Designing a nanobody against an OCP N-terminal domain protein

Let's begin with a phenylalanine. It sits on a helix of our target, a bacterial OCP N-terminal domain-containing protein, and offers a greasy ring right beside a charged glutamate. Our binder is a nanobody of 115 residues. Nothing here has been tested at the bench: both the structures and the effects on binding are computed.

Here is the target, possibly one domain of a larger protein: MTYTQTSDPTIREHVQAWQKLDVDQQLALFWFIYKEMGGSITPAAPGASTVSPEIAEGLFNQVKELSHEQQLQVQRDLINKVDTQISREYGSLGDTTKLLFWYRLSQGMDNGTIIPVPSDYQLPSESKALFGRIQGLGFEQQITLFRDYVSPMGTGAKAGAEI

And here is the starting nanobody: QVQLVESGGGLVQAGGSLRLSCAASGFIDDVFAIAWYRQAPGKEREWVAAIIIFMGSAKYADSVKGRFTISRDNAKNTVYLQMNSLKPEDTAVYYCYVLSRDKYWGQGTQVTVSA

Backbone model:
């Protein structure tokens, strides 16, 4: 499976800065972005909520059945491209399905089905600065950034568009 | 090659309503956002509304929030923009936009709101 990467230097710079963070800081940053998005969206558009991609839900259900420690390790393994069965399944997904999978994970973190980020967690200075820069991006840049961050994760995906 | 075709524009009185449609001529793989943009004479193109596919949700520019609704009809492969309580400042060419692996723009449909 080939994944997409934008050539926009602003997006590339932000993705690279995110990827240079320690793996647990990368996960925490993703959670903080998810939480902020909840404050900026409106109720589901008609028709948008009538399709639930079964493939992303199937992979989420495999993770949900693991212990919280194993769930965290799955997330680290995806970022670090460790060759596991879940990492290979993830790597075969299209970019939008990868985004949906991470969104489902974040929803699970919100309700406790997936190992949550501690409620008193504070982003370190480097991560907080990057979070602020991401918040300043326009709509299209933010969505493209999320795609480009999640698309190279896992194993089996070809890195043809990666810098 | 896939084309996006907008329709439903026209002249309307302030306070009136219009419903714009955007139909795709073929299949677009791996869509993750569908949006409407608009461009008034002498101004830069601005974002109006979007459906974020992987979230199943919508986002709106502050200037249209509460007045405009974006929706999708999967059976017709069509996206709509319902525009209510229209104001003269809503006068613009409205463009449909699909963000996937590639970026697709429609040719635009004119909306004119008279005082």
């Amino acid at each position: 499976m080939t994944y997409t990467q934008t050539s926009d230097p602003t997006i590339r710079e932000h993705v690279q800065a995110w990827q240079k963070l320690d793996v647990d800081q990368q996960l925490a940053l993703f959670w903080f972005i998810y939480k902020e998005m909840g404050g900026s969206i409106t109720p589901a558009a008609p028709g948008a909520s009538t399709v639930s991609p079964e493939i992303a839900e199937g992979l989420f259900n495999q993770v949900k059945e693991l212990s919280h420690e194993q769930q965290l390790q799955v997330q680290r393994d995806l970022i670090n491209k460790v060759d596991t069965q879940i990492s290979r399944e993830y790597g075969s997904l299209g970019d939008t399905t990868k985004l949906l999978f991470w969104y489902r994970l974040s929803q699970g973190m919100d309700n406790g089905t997936i190992i949550p980020v501690p409620s008193d967690y504070q982003l370190p200075s480097e991560s907080k600065a990057l979070f602020g820069r991401i918040q300043g991006l326009g709509f299209e840049q933010q969505i493209t950034l999320f795609r480009d961050y999640v698309s190279p994760m896992g194993t089996g995906a070809k890195a043809g568009a990666e810098i | 090659q896939v084309q996006l075709v907008e329709s439903g524009g026209g002249l309307v009185q302030a306070g009136g309503s219009l419903r714009l449609s955007c139909a795709a001529s073929g299949f677009i793989d791996d869509v993750f956002a569908i949006a409407w943009y608009r461009q008034a004479p002498g101004k830069e193109r601005e974002w109006v509304a979007a459906i974020i596919i992987f979230m199943g949700s919508a986002k709106y520019a502050d200037s249209v929030k509460g007045r405009f609704t974006i929706s999708r009809d999967n059976a017709k492969n069509t996206v709509y923009l319902q525009m209510n309580s229209l104001k003269p400042e809503d006068t613009a060419v409205y463009y449909c936009y699909v963000l996937s692996r590639d970026k697709y723009w429609g040719q635009g449909t004119q909306v004119t709101v008279s005082a």

Numbering runs sequentially along each chain, with no antibody scheme. Our phenylalanine is the target's Phe139, and binder residues Ala33, Trp47, Ala50 and Ile52 gather around it. Next door, target Glu140 meets the binder's CDR3. CDR1 lies by target Asp95 and Thr96, while CDR2 reaches a hydrophobic helical patch and a long target loop running from Ile41 to Val51.

A script picks the substitutions, always in the nanobody. Each variant is built on the best design so far, which we call the template, and is compared with it.

1. We start with I52F, which ranks far lower than the template. In CDR2, Ile52 rests against target Phe139, whereas with phenylalanine the model cannot settle on a binding arrangement. Two rings might sound like good partners, but the space may be too tight for a second one. We keep isoleucine.

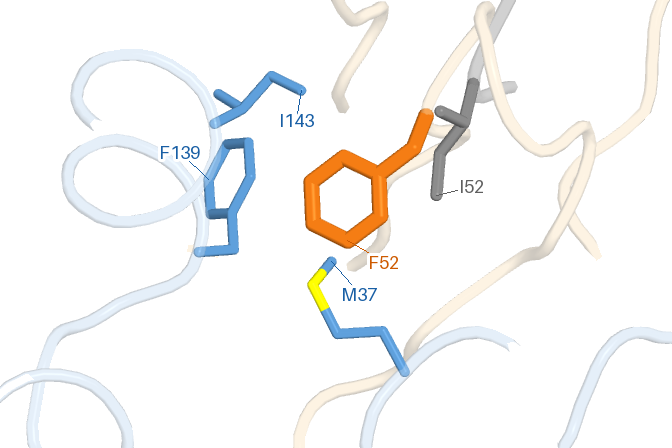
I52F near target Met37, Phe139 and Ile143, with the old side chain gray, the new one orange and target residues blue. Throughout, dashed lines are the polar contacts of just the one model drawn; a bond that most other predictions lack is treated as absent in the text.

2. M55D is predicted to bind worse. Met55, also in CDR2, nestles among target Met37, Ile41 and Tyr103. Aspartate yields no reliable complex to inspect, but a short, charged side chain is probably costly to bury among such nonpolar neighbours. Methionine stays.

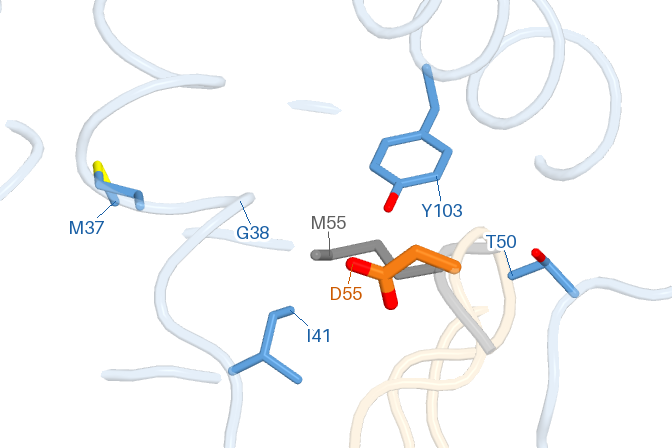
M55D with target Met37, Ile41 and Tyr103.

3. With S57T, the ranking hardly moves. Ser57 of CDR2 only grazes the target's long loop, and threonine, with its extra methyl group, leans on target Ile41. That small contact brings no evident benefit, so the template is unchanged.

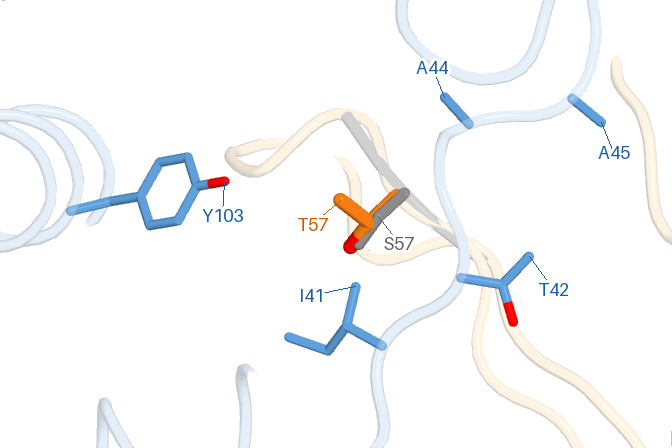
S57T beside target Ile41, Thr42 and Ala44.

4. G56M comes out level in the prediction. Gly56 of CDR2 skims the same loop. With methionine, this position makes a backbone-to-backbone hydrogen bond with target Ala44, while binder Arg101 loses touch with target Thr4. There seems to be room for a side chain here, but we do not adopt this one.

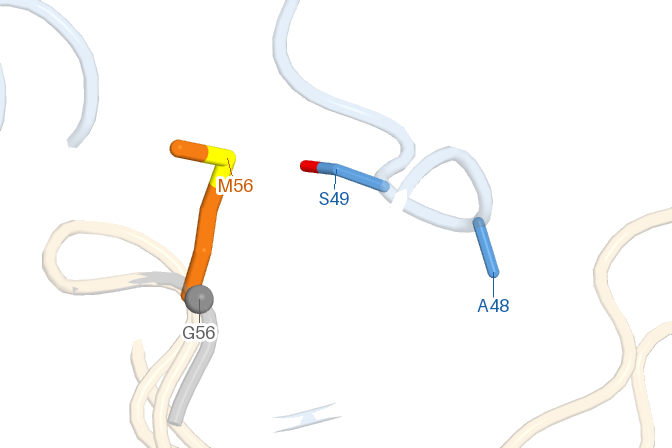
G56M near target Ala48 and Ser49.

5. Next is F54I, and predicted affinity falls. Phe54 of CDR2 lies against target Leu99, Leu100, Tyr103 and Ile143, and with isoleucine the placement of the binder becomes uncertain. Both side chains are hydrophobic, so the likely difference is the reach and broad face of the ring. We leave the template alone.

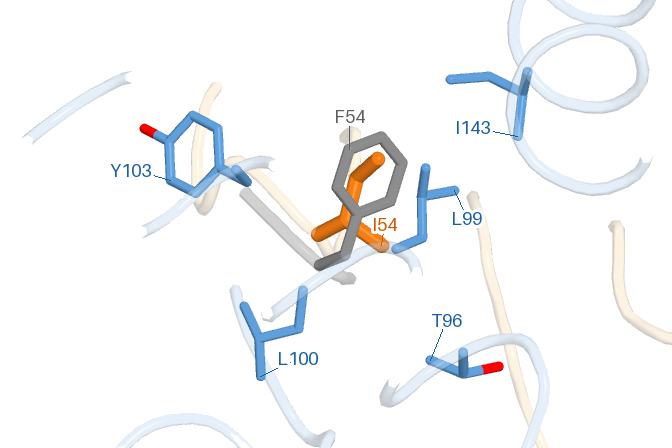
F54I among target Leu99, Leu100, Tyr103 and Ile143.

6. L99V comes out behind in the prediction. The binder's Leu99, in CDR3, touches target Ile143, whereas valine holds no lasting contact with the target. Binder Ile52 picks up Ile143 instead, and binder Arg101 leaves target Thr4. Valine is probably just too short, and leucine remains.

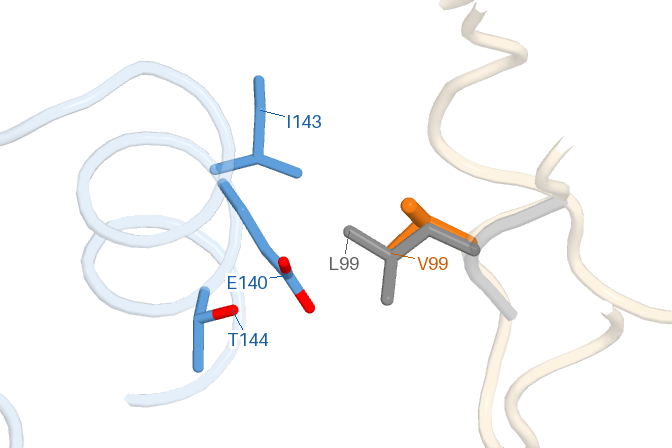
L99V facing target Glu140, Ile143 and Thr144.

7. For F54W, predicted affinity rises sharply. Tryptophan keeps the phenylalanine's contacts with target Leu99, Leu100, Tyr103 and Ile143 and extends to Phe146, so the larger ring system plausibly fills this patch more fully. Elsewhere, binder Tyr37 hydrogen-bonds to target Glu140, binder Ile52 reaches target Ile143, and the backbone of binder Ile53 bonds to target Ser49, though binder Arg101 loses target Thr4. This variant becomes the template.

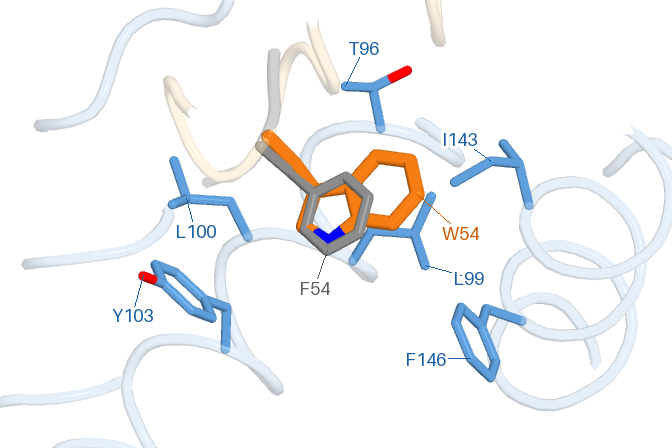
F54W with target Leu99, Leu100, Tyr103, Ile143 and Phe146.

8. A58L ranks lower. Ala58 of CDR2 pairs its backbone with that of target Thr42, and leucine preserves the bond while adding contact with target Ala44. Other contacts shuffle: notably, binder Ala33 comes away from target Phe139, and binder Ile52 from target Ile143. Those losses may outweigh the gains, and we stay with alanine.

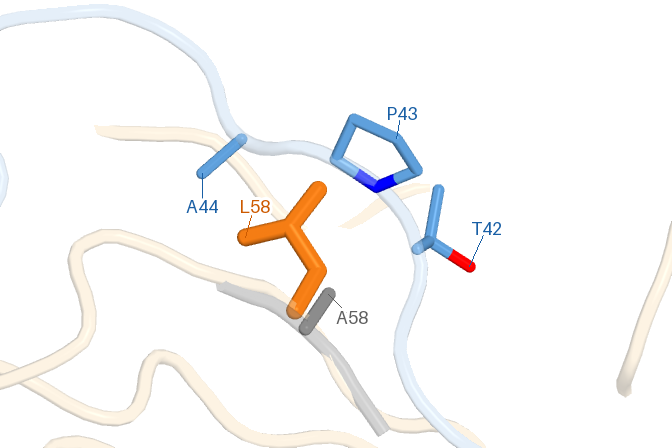
A58L alongside target Thr42, Pro43 and Ala44.

9. The pair I53V/G56F is predicted to bind better. In CDR2, Ile53 touches target Val51 and bonds through its backbone to Ser49, whereas valine sits against target Thr96. Phe56 retains the backbone bond to target Ala44 that glycine makes in this template, and lays its ring on target Leu100. Binder Phe32 also shifts from target Asp95 toward Ile143 and Thr144. Extra hydrophobic coverage is a reasonable explanation, but we cannot divide the credit between the substitutions. Both go forward.

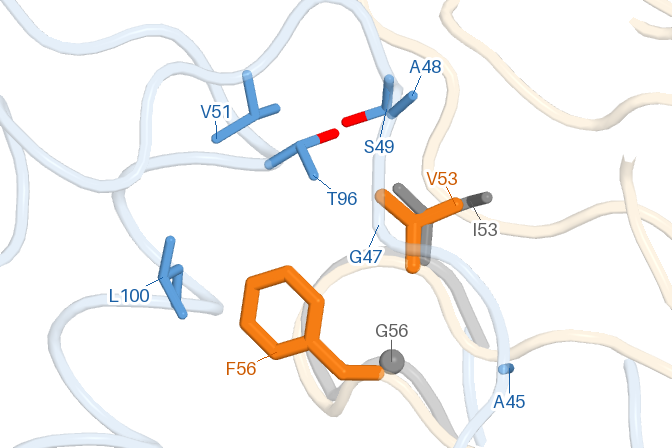
I53V/G56F near target Ser49, Val51, Thr96 and Leu100.

10. F32Q comes out ahead in the prediction. Phe32 of CDR1 spreads across target Thr96, Leu99, Ile143, Thr144 and Arg147. Glutamine gives up much of that surface but hydrogen-bonds to Thr96 and Arg147, suggesting that an amide suits this partly polar spot better than a ring. Binder Ala33 and Ile52 also regain target Phe139 and Ile143, respectively, although binder Asp30 and Tyr37 each lose a hydrogen bond. Gln32 joins the template.

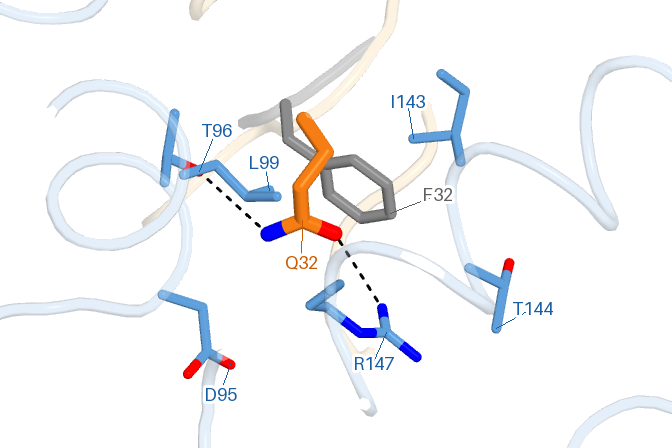
F32Q with target Thr96, Leu99, Ile143 and Arg147.

11. A58L returns on the current template and ranks about the same. Again the backbone bond to target Thr42 survives, leucine touches target Ala44, and binder Ile52 loses target Ile143. This time binder Ala33 holds on to target Phe139. Notice that a substitution's cost can depend on its background; still, leucine helps in neither, and we keep alanine.

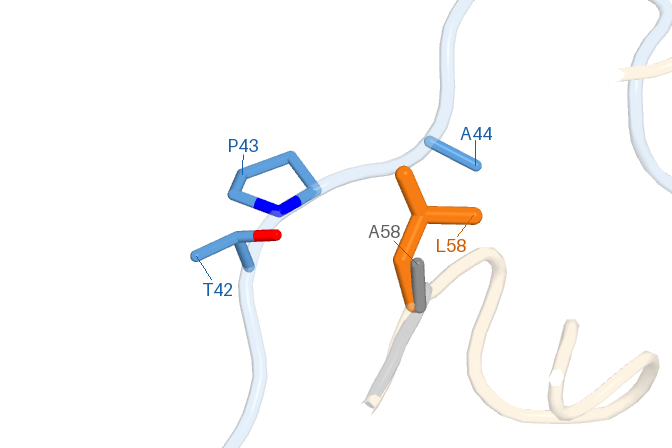
A58L next to target Thr42, Pro43 and Ala44.

12. I52L leaves predicted affinity essentially unchanged. Like isoleucine, leucine contacts target Phe139 and Ile143, while binder Trp54 trades target Thr96 for Ile143. Set beside the phenylalanine variant, this suggests that the size of residue 52 matters more than its branching. Isoleucine is retained.

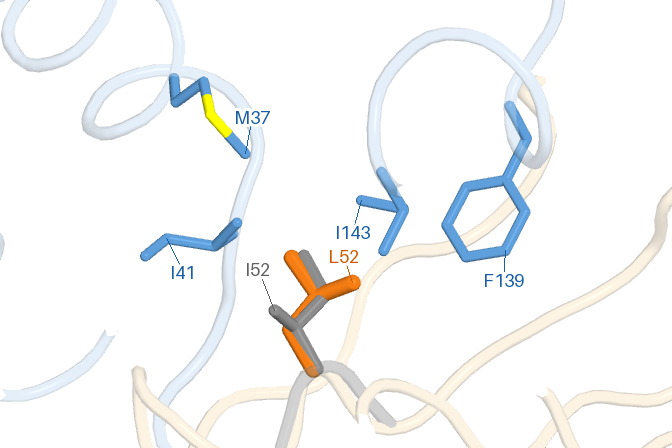
I52L against target Phe139 and Ile143.

13. W54V/S57Y comes out far behind in the prediction. Valine touches target Leu99 and Ile143 but lacks tryptophan's contacts with Thr96, Leu100, Tyr103 and Phe146. Residue 57 leaves target Ile41, and its tyrosine meets Met37 and Gly38 and hydrogen-bonds to Gln142. The whole binder shifts, breaking hydrogen bonds from its Asp30, Val31 and Val53. Losing the ring at 54 is a likely culprit, though tyrosine may contribute. Neither substitution is kept.

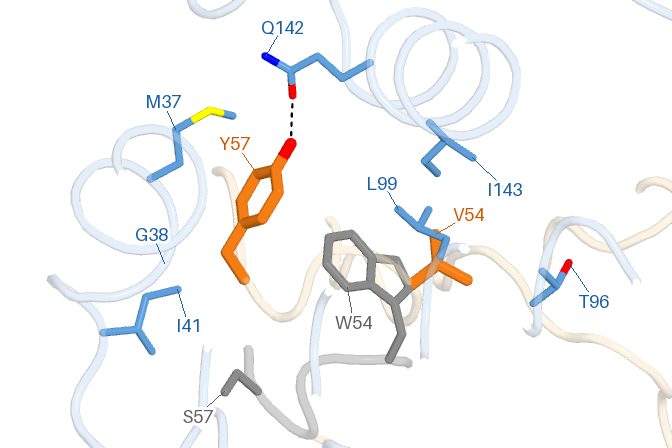
W54V/S57Y with target Met37, Gly38, Leu99, Gln142 and Ile143.

14. W54I/M55I is predicted to bind much worse. Of tryptophan's partners on the target, Ile54 keeps only Leu99. Ile55 holds target Ile41 and Tyr103 but misses Met37, and binder Ala33 and Ile52 both come off target Phe139. The result fits the earlier cost of isoleucine at 54, but we cannot separate out the effect at 55. The template stands.

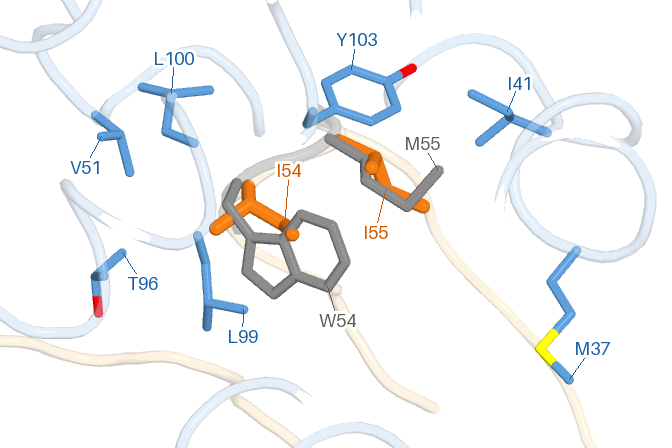
W54I/M55I among target Met37, Ile41, Leu99 and Tyr103.

15. With V53I/K59L, predicted affinity drops. In this template Val53 bonds through its backbone to target Ser49 and touches Thr50, Val51 and Thr96; isoleucine does much the same, exchanging side contact with Thr50 for Ser49. Lys59 of CDR2 rests on target Ser40, and leucine adds Ile41 and Phe139. These contacts explain neither the drop nor which substitution causes it. We discard both.

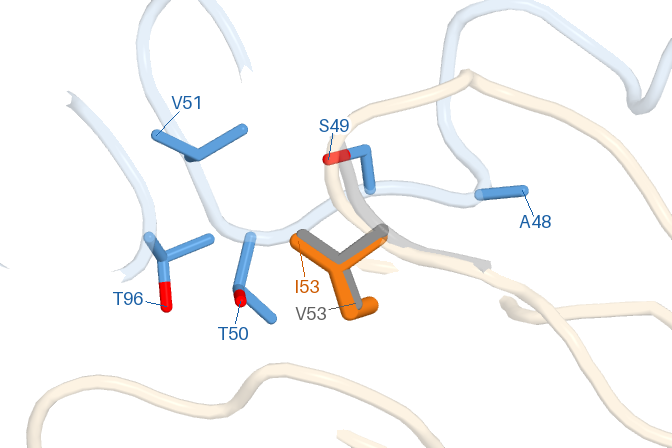
V53I beside target Ser49, Thr50, Val51 and Thr96.

16. W54Y ranks on a par with the template. Tyrosine keeps target Leu99 and Leu100 and touches Ile143, while giving up Thr96, Tyr103 and Phe146. So the Phe146 contact looks dispensable, and what seems to count is a large aromatic side chain covering the patch. We continue with tryptophan.

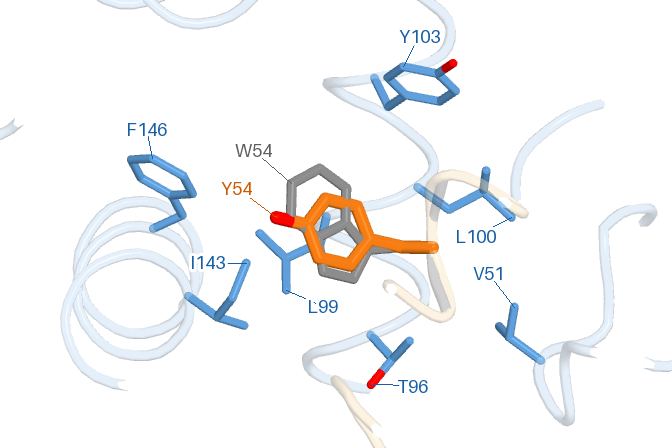
W54Y with target Leu99, Leu100, Tyr103, Ile143 and Phe146.

17. K59F sends predicted affinity down steeply. Phenylalanine keeps lysine's contact with target Ser40 and adds Ile41, while binder Ser57 loses Ile41 and binder Asp30 eases away from target Asp95. Such modest changes do not account for so large a fall. Both variants that put a hydrophobic residue at 59 fare worse, so lysine's charge or flexibility may matter. Lysine stays.

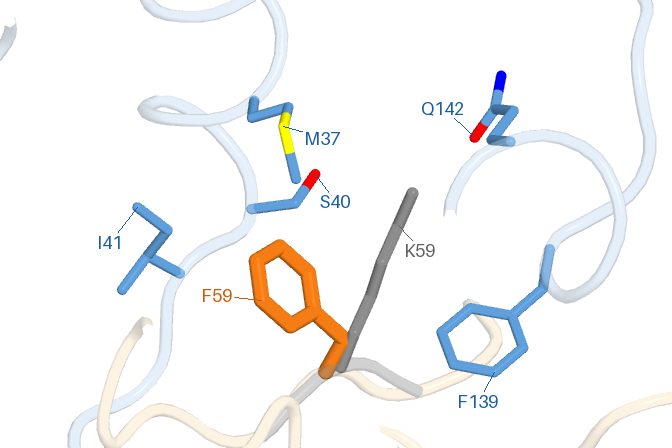
K59F near target Ser40, Ile41 and Phe139.

18. Y97E makes little difference to the ranking. Tyr97 of CDR3 touches and hydrogen-bonds to target Glu140, whereas glutamate puts one negative charge near another. You might expect a penalty, and the contacts do not explain its absence, though nearby binder Lys103 could soften the repulsion. We keep tyrosine.

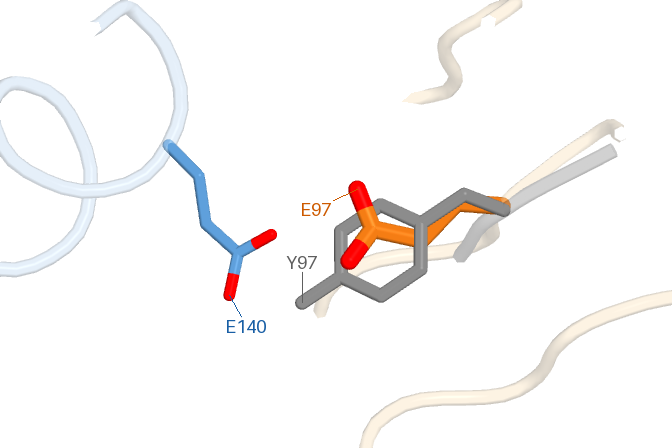
Y97E opposite target Glu140.

The best design overall is therefore variant 10, carrying F32Q/I53V/F54W/G56F. It ranks far higher than the starting nanobody, and its interface is modelled with confidence.

Here is its sequence: QVQLVESGGGLVQAGGSLRLSCAASGFIDDVQAIAWYRQAPGKEREWVAAIIVWMFSAKYADSVKGRFTISRDNAKNTVYLQMNSLKPEDTAVYYCYVLSRDKYWGQGTQVTVSA

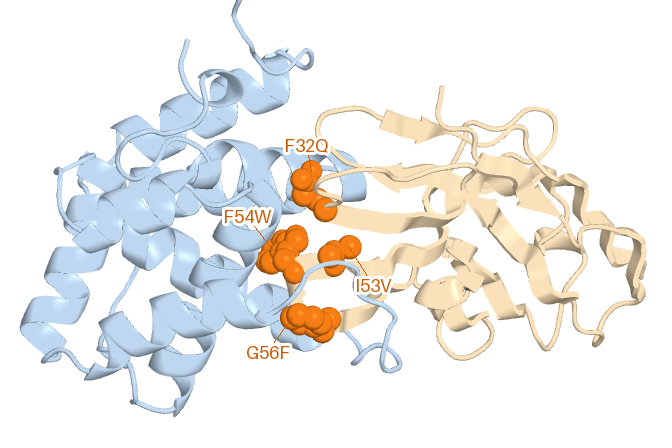
The final complex, with the target pale blue, the binder pale orange and side chains that differ from the start as orange spheres.

So what does this target want? Above all, the predictions favor a large aromatic residue, tryptophan or tyrosine, at binder position 54, over target Leu99 and Leu100. Around it they favor methionine at 55, against target Met37, Ile41 and Tyr103, and isoleucine or leucine at 52, against target Phe139 and Ile143. Leucine at binder position 99 also reaches that Ile143. Valine at 53 and phenylalanine at 56 are favored as a pair, fitting between the target's long loop and the helix bearing Thr96 and Leu100.

At the polar edge, the predictions prefer glutamine at binder position 32, bonding to target Thr96 and Arg147, and lysine at 59. Binder positions 56 and 58 hold the target loop through their backbones, and alanine is enough at 58. The final model also has binder Asp30 and Val31 bonding to target Thr96, binder Arg101 forming salt bridges with target Asp95 and Asp148, and binder Lys103 pairing with target Glu140, though no variant tests those binder residues.

In the binder, the predictions argue against a ring at 52 or 59, a smaller aliphatic residue at 54, aspartate at 55 and valine at 99. And added contacts alone are a poor guide: at 57, 58 and 59, touching more of the target brings no predicted gain.